Designing a helical minibinder for a YopX domain protein

The site on this YopX domain-containing protein mixes aromatic and aliphatic side chains with many acidic ones. A binder has to cover the nonpolar surface without stranding nearby carboxylates, which are costly to take out of water. The structures described here are computed, and so is the effect of each change on binding; nothing is measured.

Target sequence: MNREIKFRGQKIDTKEWVYGTVAYSEDKKRVYIVEFLEVNRDVDYCFHEVAPKTVGQHTGFKDKNEKSIYEGDILRDEVDNICIVTFIKEWGMFWTISVEEYRAYEAIGIDALDIELVYTFHLENGAFKITGNIYENPKILE

Starting binder, 70 residues: SRVERFIYGIERTRNLPQFRRHLDLVLAHAQRKVEREGTPRARAYLAEVRSHAAIFAVVAPEVEAARRAQ

In silico complex, binder last:
């Protein structure tokens, strides 16, 4: 089975987003996104150093405009509810949770979550629109 | 209303079993919070989640039946 498991990260120098697999430096202090490039009949690898906190996994789902949804994306539904795509490690799943829930989870963990059921619809309904991400729009978290 | 939006979500999902698994996770989580904390807030949250689970149990079979009739 061919998987499209991808990560993204924001390049340290240009702030551009790059997509690929994840690699670490030997000392584990730097994180790279590895892009595979086909040059004629050869496969080359390009290592892009990225900010570790911007690294996010593809969820496997797309928004209403067929754009791939990644960890850390900000989604908006038809009635302007905002949620953040968050990996809840205790449940091993991506969830859409409110901004307040995101802050609580990041600061304290799952015990701080009173998940709002009206926002907790999983990514499969396809009605969301990507409107940003928490790395380019950090003010949403203030 | 929040209930109307919850029912709307049930009606729009393409994967009712997955929706149910998410709801079960939240229910178990709410139950653990009552056991751990024992606060009025935790009990109110559990009551809300149980109410939504009861709604799901009524609405989901109706959604499935309507989809089969089409």
């Amino acid at each position: 089975m061919n998987r499209e498991i991808k990560f993204r990260g924001q390049k340290i120098d240009t702030k551009e987003w790059v997509y690929g697999t994840v690699a670490y430096s030997e000392d584990k202090k730097r994180v790279y996104i590895v892009e595979f490039l086909e040059v004629n009949r050869d496969v080359d690898y390009c290592f892009h150093e990225v900010a570790p906190k911007t690294v996010g996994q593809h969820t496997g789902f797309k928004d209403k405009n067929e754009k791939s949804i990644y960890e850390g994306d900000i989604l908006r539904d038809e009635v302007d509810n905002i949620c953040i795509v968050t990996f809840i490690k205790e449940w091993g799943m991506f969830w859409t949770i409110s901004v307040e829930e995101y802050r609580a989870y990041e600061a304290i963990g799952i015990d701080a979550l009173d998940i709002e059921l009206v926002y907790t619809f999983h990514l499969e309904n396809g009605a969301f629109k990507i409107t940003g991400n928490i790395y380019e729009n950090p003010k949403i978290l203030e | 209303s929040r209930v109307e939006r919850f029912i709307y979500g049930i009606e729009r999902t393409r994967n009712l079993p997955q929706f149910r698994r998410h709801l079960d996770l939240v229910l178990a989580h709410a139950q653990r919070k009552v056991e751990r904390e024992g606060t009025p807030r935790a009990r109110a949250y559990l009551a809300e989640v149980r109410s939504h689970a009861a709604i799901f149990a009524v609405v989901a079979p109706e959604v499935e039946a309507a989809r089969r009739a089409q």

At the start, the binder's second helix lies across target W91, M93, W95 and F121 and reaches the acidic pair D111 and D114. Its first helix meets target V118 and F121, and its third lies along target residues 114 to 117. Each step makes one or two replacements in the template, meaning the best design so far, and is compared with it.

The first step, H22K in the second helix, improves predicted binding. Histidine rests against target M93 and W95. Lysine keeps both, adds target F121, donates a hydrogen bond to the F94 backbone and forms a salt bridge with E124. Its shape seems well suited to this spot, with a hydrocarbon stem for the nonpolar residues and a charged tip for the polar groups beyond. H22K enters the template.

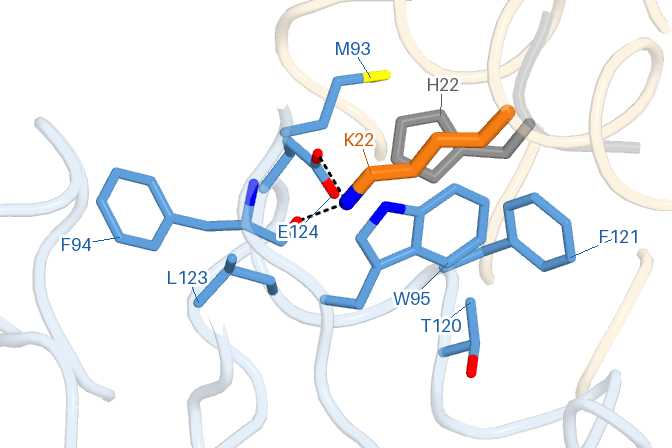
H22K near target M93, W95, F121 and E124, with the old side chain gray, the new one orange and target residues blue, as in all close-ups. Here and below, any dashes link polar atoms that lie close in one sampled model; the text goes by what most predictions agree on, which may be fewer bonds.

R2F/R14Y leaves predicted binding essentially unchanged. In the first helix, F2 keeps the arginine's contact with target V118 but gives up its salt bridge to E116. In the following loop, Y14 settles against target E124 and N125 and makes a backbone hydrogen bond with E124, which R14 only grazes. Gain and loss may cancel, and the template stays.

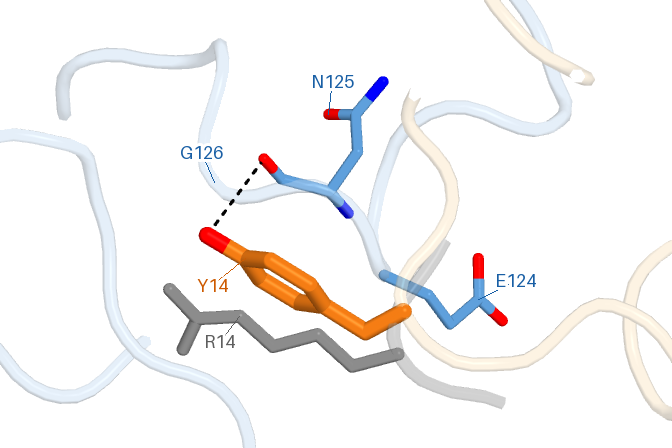
R14Y beside target E124, N125 and G126.

N15E/K22W ranks far lower. Tryptophan still covers target M93, W95 and F121, but loses the lysine's bonds to F94 and E124. The binder's loop residue 15, now acidic, draws back from target E124, and binder Q18 loses its hold there too. Nonpolar coverage apparently cannot make up for this polar network.

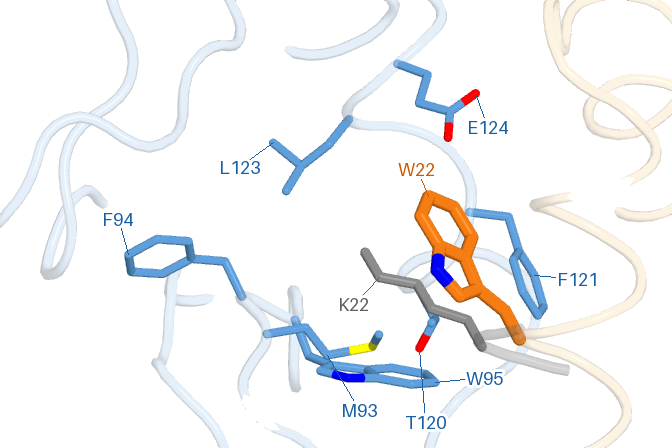
K22W among target M93, F94, W95, F121 and E124.

R5L/L25W also scores far below the template. Leucine in the first helix keeps the contact with target V118 but cannot form the salt bridge to D77. In the second helix, W25 adds target M93 to the leucine's partners, W91 and W95, while binder R21 loses M93. Either lost charge or crowding could be responsible.

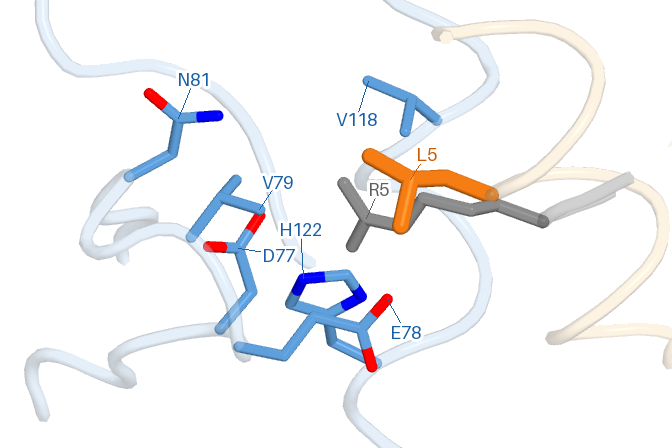
R5L near target D77, E78 and V118.

With H29Y/R32F, both in the second helix, predicted binding is sharply reduced. H29 sits against target W91 and I110 and hydrogen bonds to the backbone of I110 and L113. Tyrosine preserves the packing but neither bond, and F32 finds no lasting partner where arginine brushes target W91. The lost backbone bonds are the likelier cause.

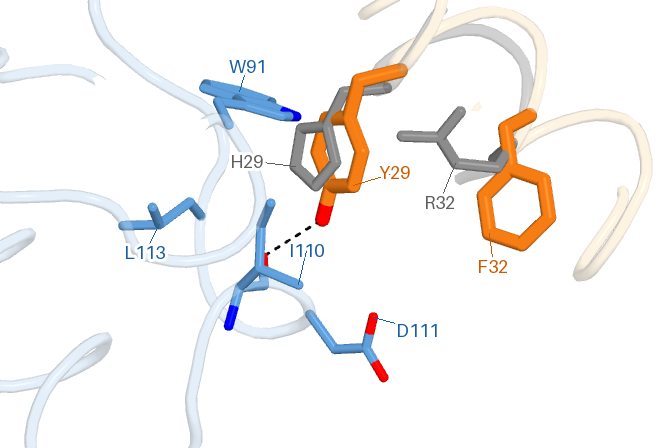
H29Y and R32F with target W91, I110, D111 and L113.

R12E/R21A makes no appreciable difference to the ranking. Glutamate at the end of the first helix loosens the contact with target N125, and alanine in the second helix no longer reaches target M93. Both arginines appear dispensable, though the template retains them.

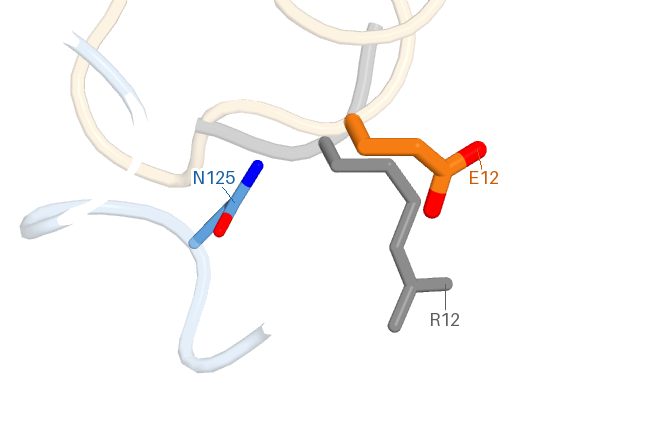
R12E next to target N125.

F19Y scores level with the template and is not kept. Either ring at this second-helix position lies against target F121, and the added hydroxyl finds no bonding partner on the target.

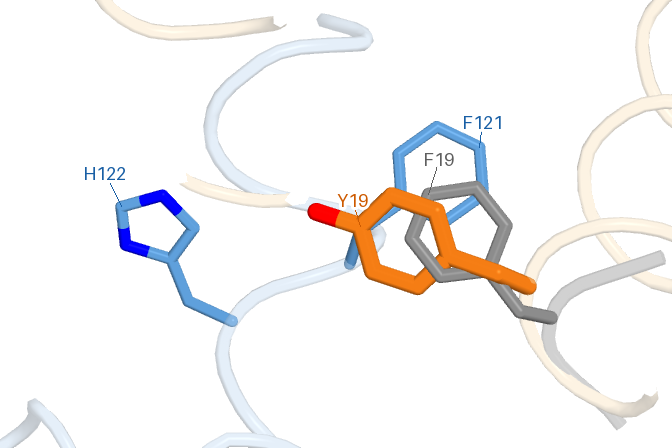
F19Y beside target F121 and H122.

After R5A/R12K, predicted binding is again about the same. K12 meets target N125 as the arginine does, while A5 gives up the salt bridge to target D77 and most of the contact with V118. That bridge therefore seems to contribute little, which shifts suspicion for the R5L/L25W result toward the bulky tryptophan.

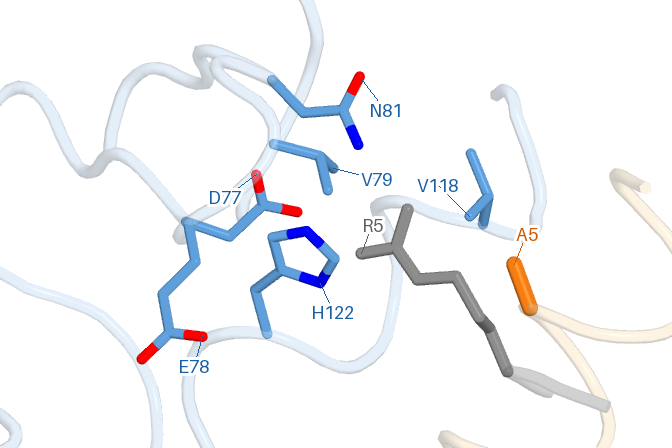
R5A near target D77, E78 and V118.

L25E/V49L is computed to be highly unfavorable, and the complex can no longer be modelled reliably. In the template, L25 lies against target W91 and W95, and V49 in the third helix touches target L117. Burying a carboxylate against tryptophans is plausibly the larger cost, since valine to leucine keeps the nonpolar character.

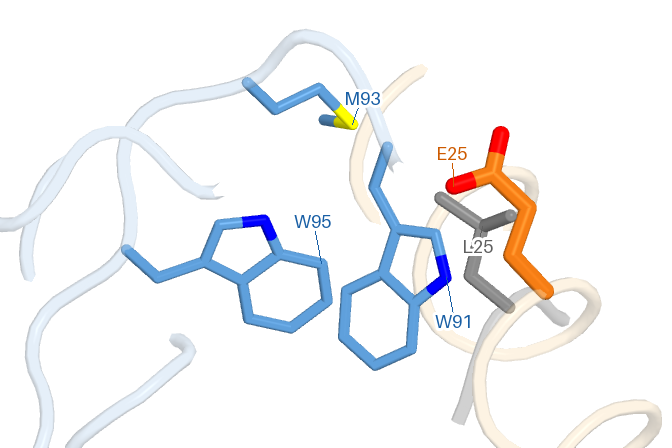
L25E, laid onto the template's pose, with target W91, M93 and W95.

K33E/E48A ranks much lower. K33, in the second helix, bonds to the backbone of target D111 and pairs with D114. Glutamate loses both interactions and brings a negative charge close to D111. In the third helix, A48 drops the contact with target L117. Repulsion at the acidic pair is the most natural explanation.

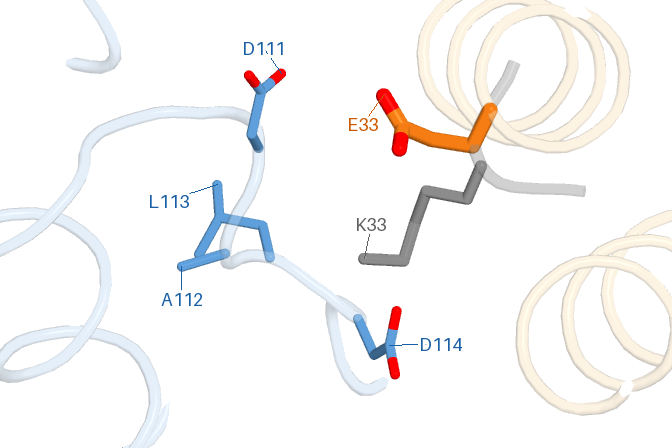
K33E facing target D111 and D114.

K22G/K33N falls far below the template, with no dependable binding pose. Glycine removes the side chain that spans target M93, W95, F121 and E124, and may weaken the helix. Asparagine is shorter than lysine and has no charge to offer target D114. The two effects cannot be separated.

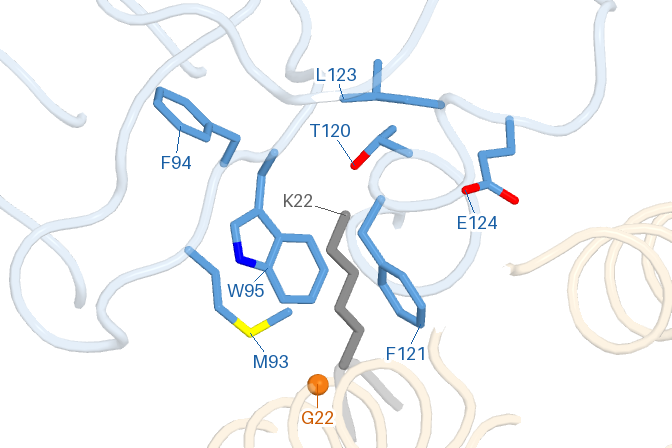
K22G with target M93, F94, W95, F121 and E124.

V26T has a neutral effect on predicted binding. Valine in the second helix touches target W95 and I115, whereas threonine, similar in shape but more polar, keeps only I115. The position seems to tolerate a hydroxyl, and valine remains in the template.

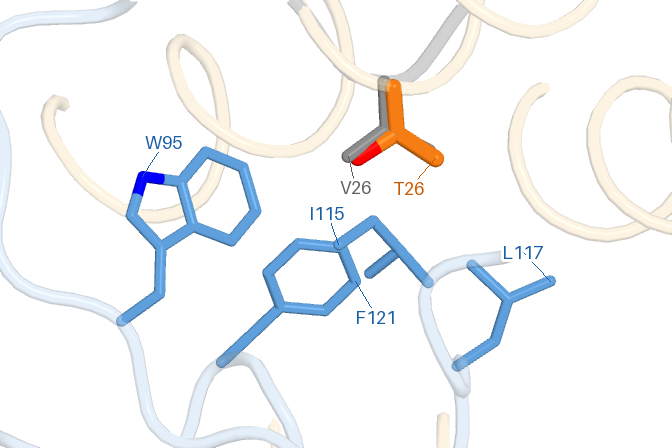
V26T near target W95, I115 and L117.

R14E/V49H reduces predicted binding. Residue 14 of the binder still only grazes target E124, and H49 touches target L117 as valine does. Elsewhere, binder Q18 loses E124 and K22 loses its bond to the target's F94 backbone. An added acid near E124 may unsettle these interactions, although the histidine could also contribute.

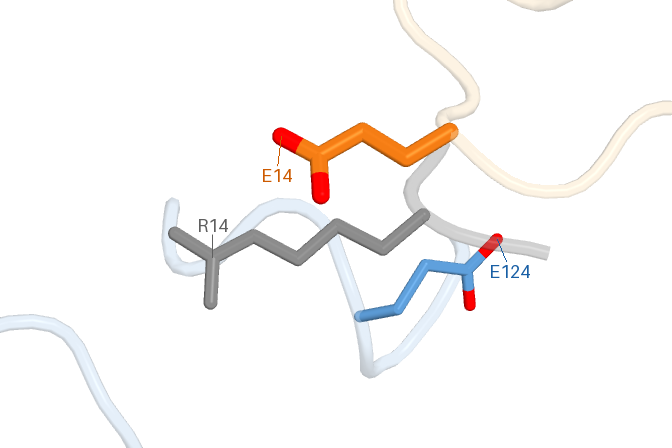
R14E beside target E124.

F6I/R36Y likewise scores below the template. Isoleucine in the first helix loses the phenylalanine's contact with target F121 and only skims V118. Tyrosine in the second helix loses the arginine's packing and salt bridge with target D111. Each gives up a suitable partner, so either could account for the decline.

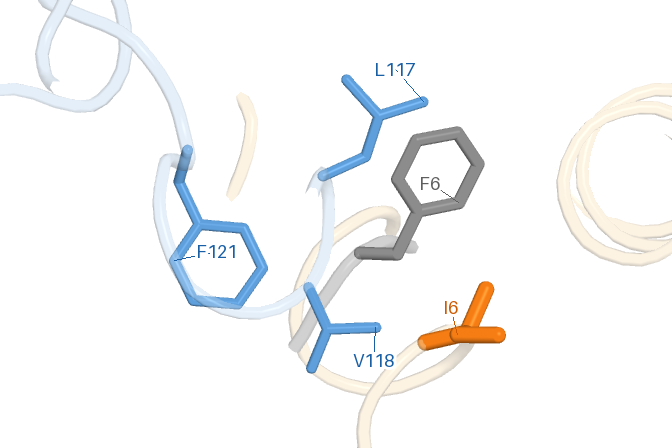
F6I near target L117, V118 and F121.

K22F/Y45R is strongly unfavorable in the computation and yields no trustworthy pose. Phenylalanine has no means of bonding to target F94 or E124 as lysine does. In the third helix, arginine displaces a tyrosine that lies on target D114 and bonds to the I115 backbone. Without a reliable structure, the cause stays open.

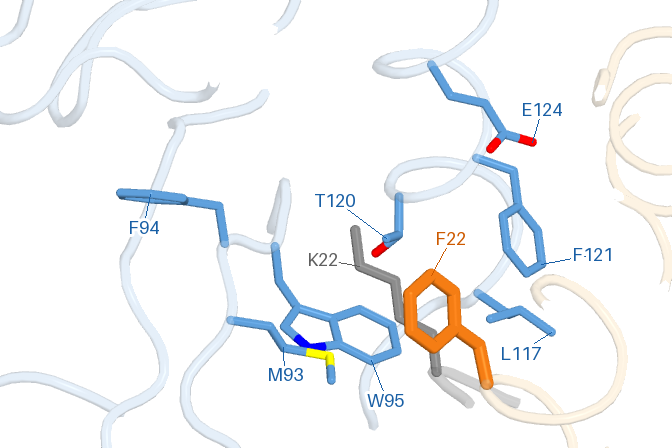
K22F with target M93, F94, W95, F121 and E124.

Q18M/K22F ranks far lower too, this time with a pose to inspect. F22 touches target M93 and W95 but loses F121 and the bonds to F94 and E124. M18, a turn earlier in the helix, abandons the glutamine's contacts with target M93 and E124. Binder T13 and R14 pick up hydrogen bonds to E124, apparently a poor substitute.

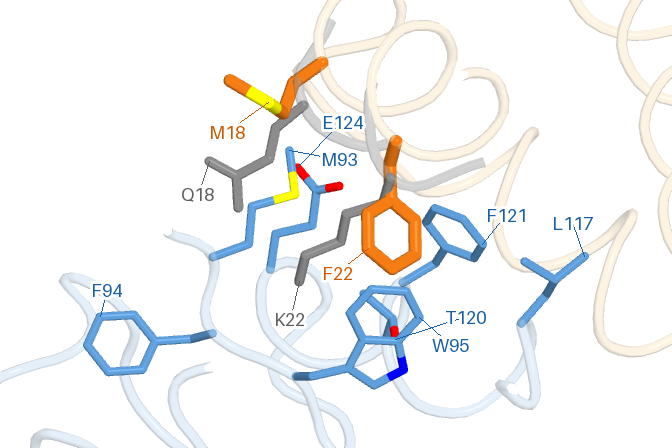
K22F and Q18M near target M93, W95, F121 and E124.

For L25P/E48D, predicted binding is reduced. Proline keeps target W91 but loses W95, and probably strains the second helix. The shorter D48 leaves target L117 and sits near the like charge of E116. Both replacements are plausible liabilities.

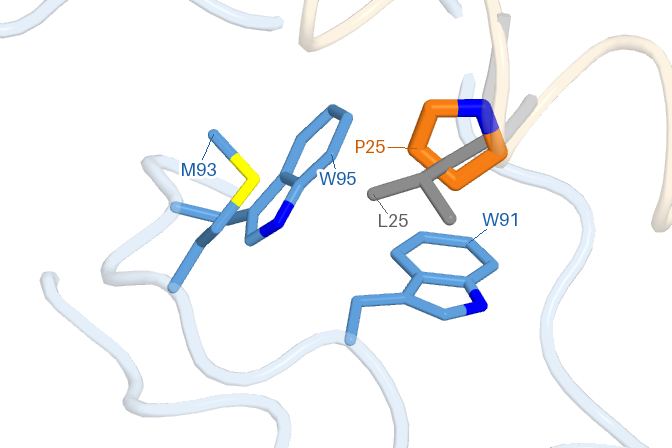
L25P against target W91, M93 and W95.

G9Y/S51N ranks higher. Glycine in the first helix hardly reaches target H122 and N125, whereas tyrosine packs against H122 and F128 and hydrogen bonds to E78. Binder R14 also gains a bond to the target's K62 backbone. Position 51, in the third helix, has no lasting target contact before or after, so tyrosine filling vacant space is the likely source of the gain, though it is not tested alone. Both replacements join the template.

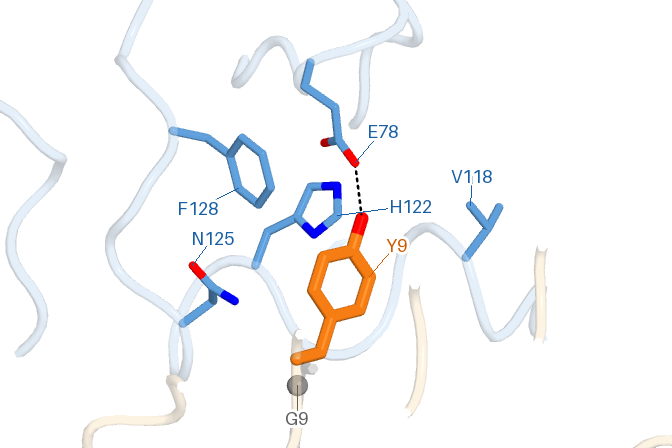
G9Y among target E78, V118, H122 and F128.

Q18R/V49L scores above this new template. Arginine keeps the glutamine's packing on target F61, M93 and E124, turns the hydrogen bond with E124 into a salt bridge and adds a bond to the F94 backbone. L49 rests on target L117, which valine now only brushes, and binder Y9 gains packing and a backbone bond at target V118. Either replacement may help, and both are kept. Leucine's acceptance here also points to glutamate as the problem in L25E/V49L.

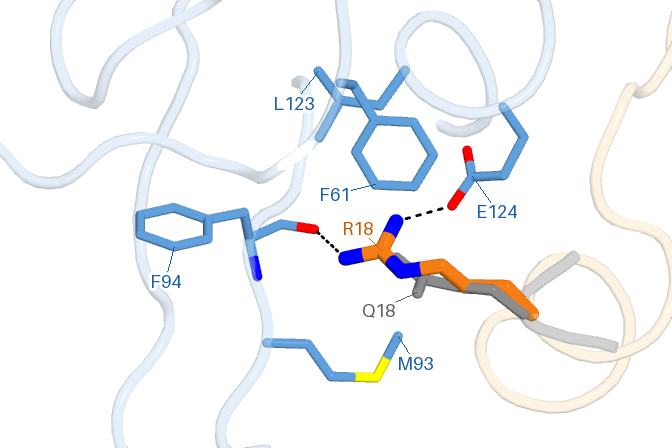
Q18R with target F61, M93, F94 and E124.

The best design overall carries G9Y/Q18R/H22K/V49L/S51N. It ranks far above the starting binder, and its interface is modelled with confidence.

Final binder: SRVERFIYYIERTRNLPRFRRKLDLVLAHAQRKVEREGTPRARAYLAELRNHAAIFAVVAPEVEAARRAQ

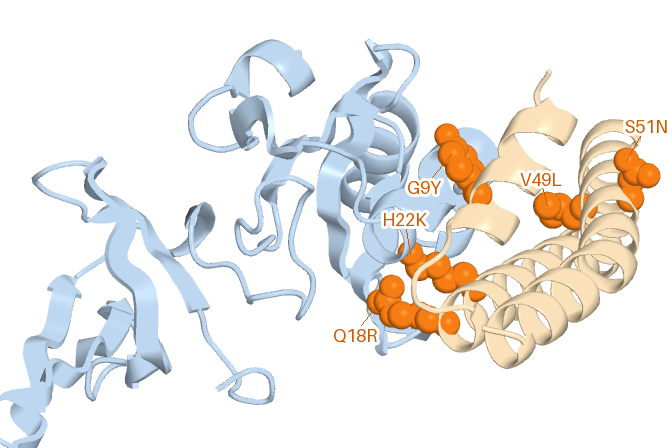
The final complex, with the target pale blue, the binder pale orange and side chains that differ from the start as orange spheres.

The predictions favor a binder whose second helix carries long, positively charged side chains at 18 and 22, with their stems on target M93 and their tips at E124 and nearby backbone. K22 has the clearest support, since it improves the ranking on its own and every pair that substitutes an aromatic residue or glycine for it ranks far lower. Further along, the models favor leucine at 25 against target W91 and W95, histidine at 29 for its backbone bonds, and basic residues at 33 and 36 facing target D111 and D114. That evidence comes from paired replacements and is less certain.

On the flanking helices, the favored arrangement has aromatic residues at 6 and 9 covering target F121, V118 and H122, and leucine at 49 on target L117. Binder positions 2, 5, 12 and 21 appear permissive, and 19 and 26 accept conservative changes. The predictions argue against placing acids near the target's carboxylates, putting a charge, a bulky ring or proline at 25, and trading the second helix's hydrogen bonds and salt bridges for nonpolar bulk.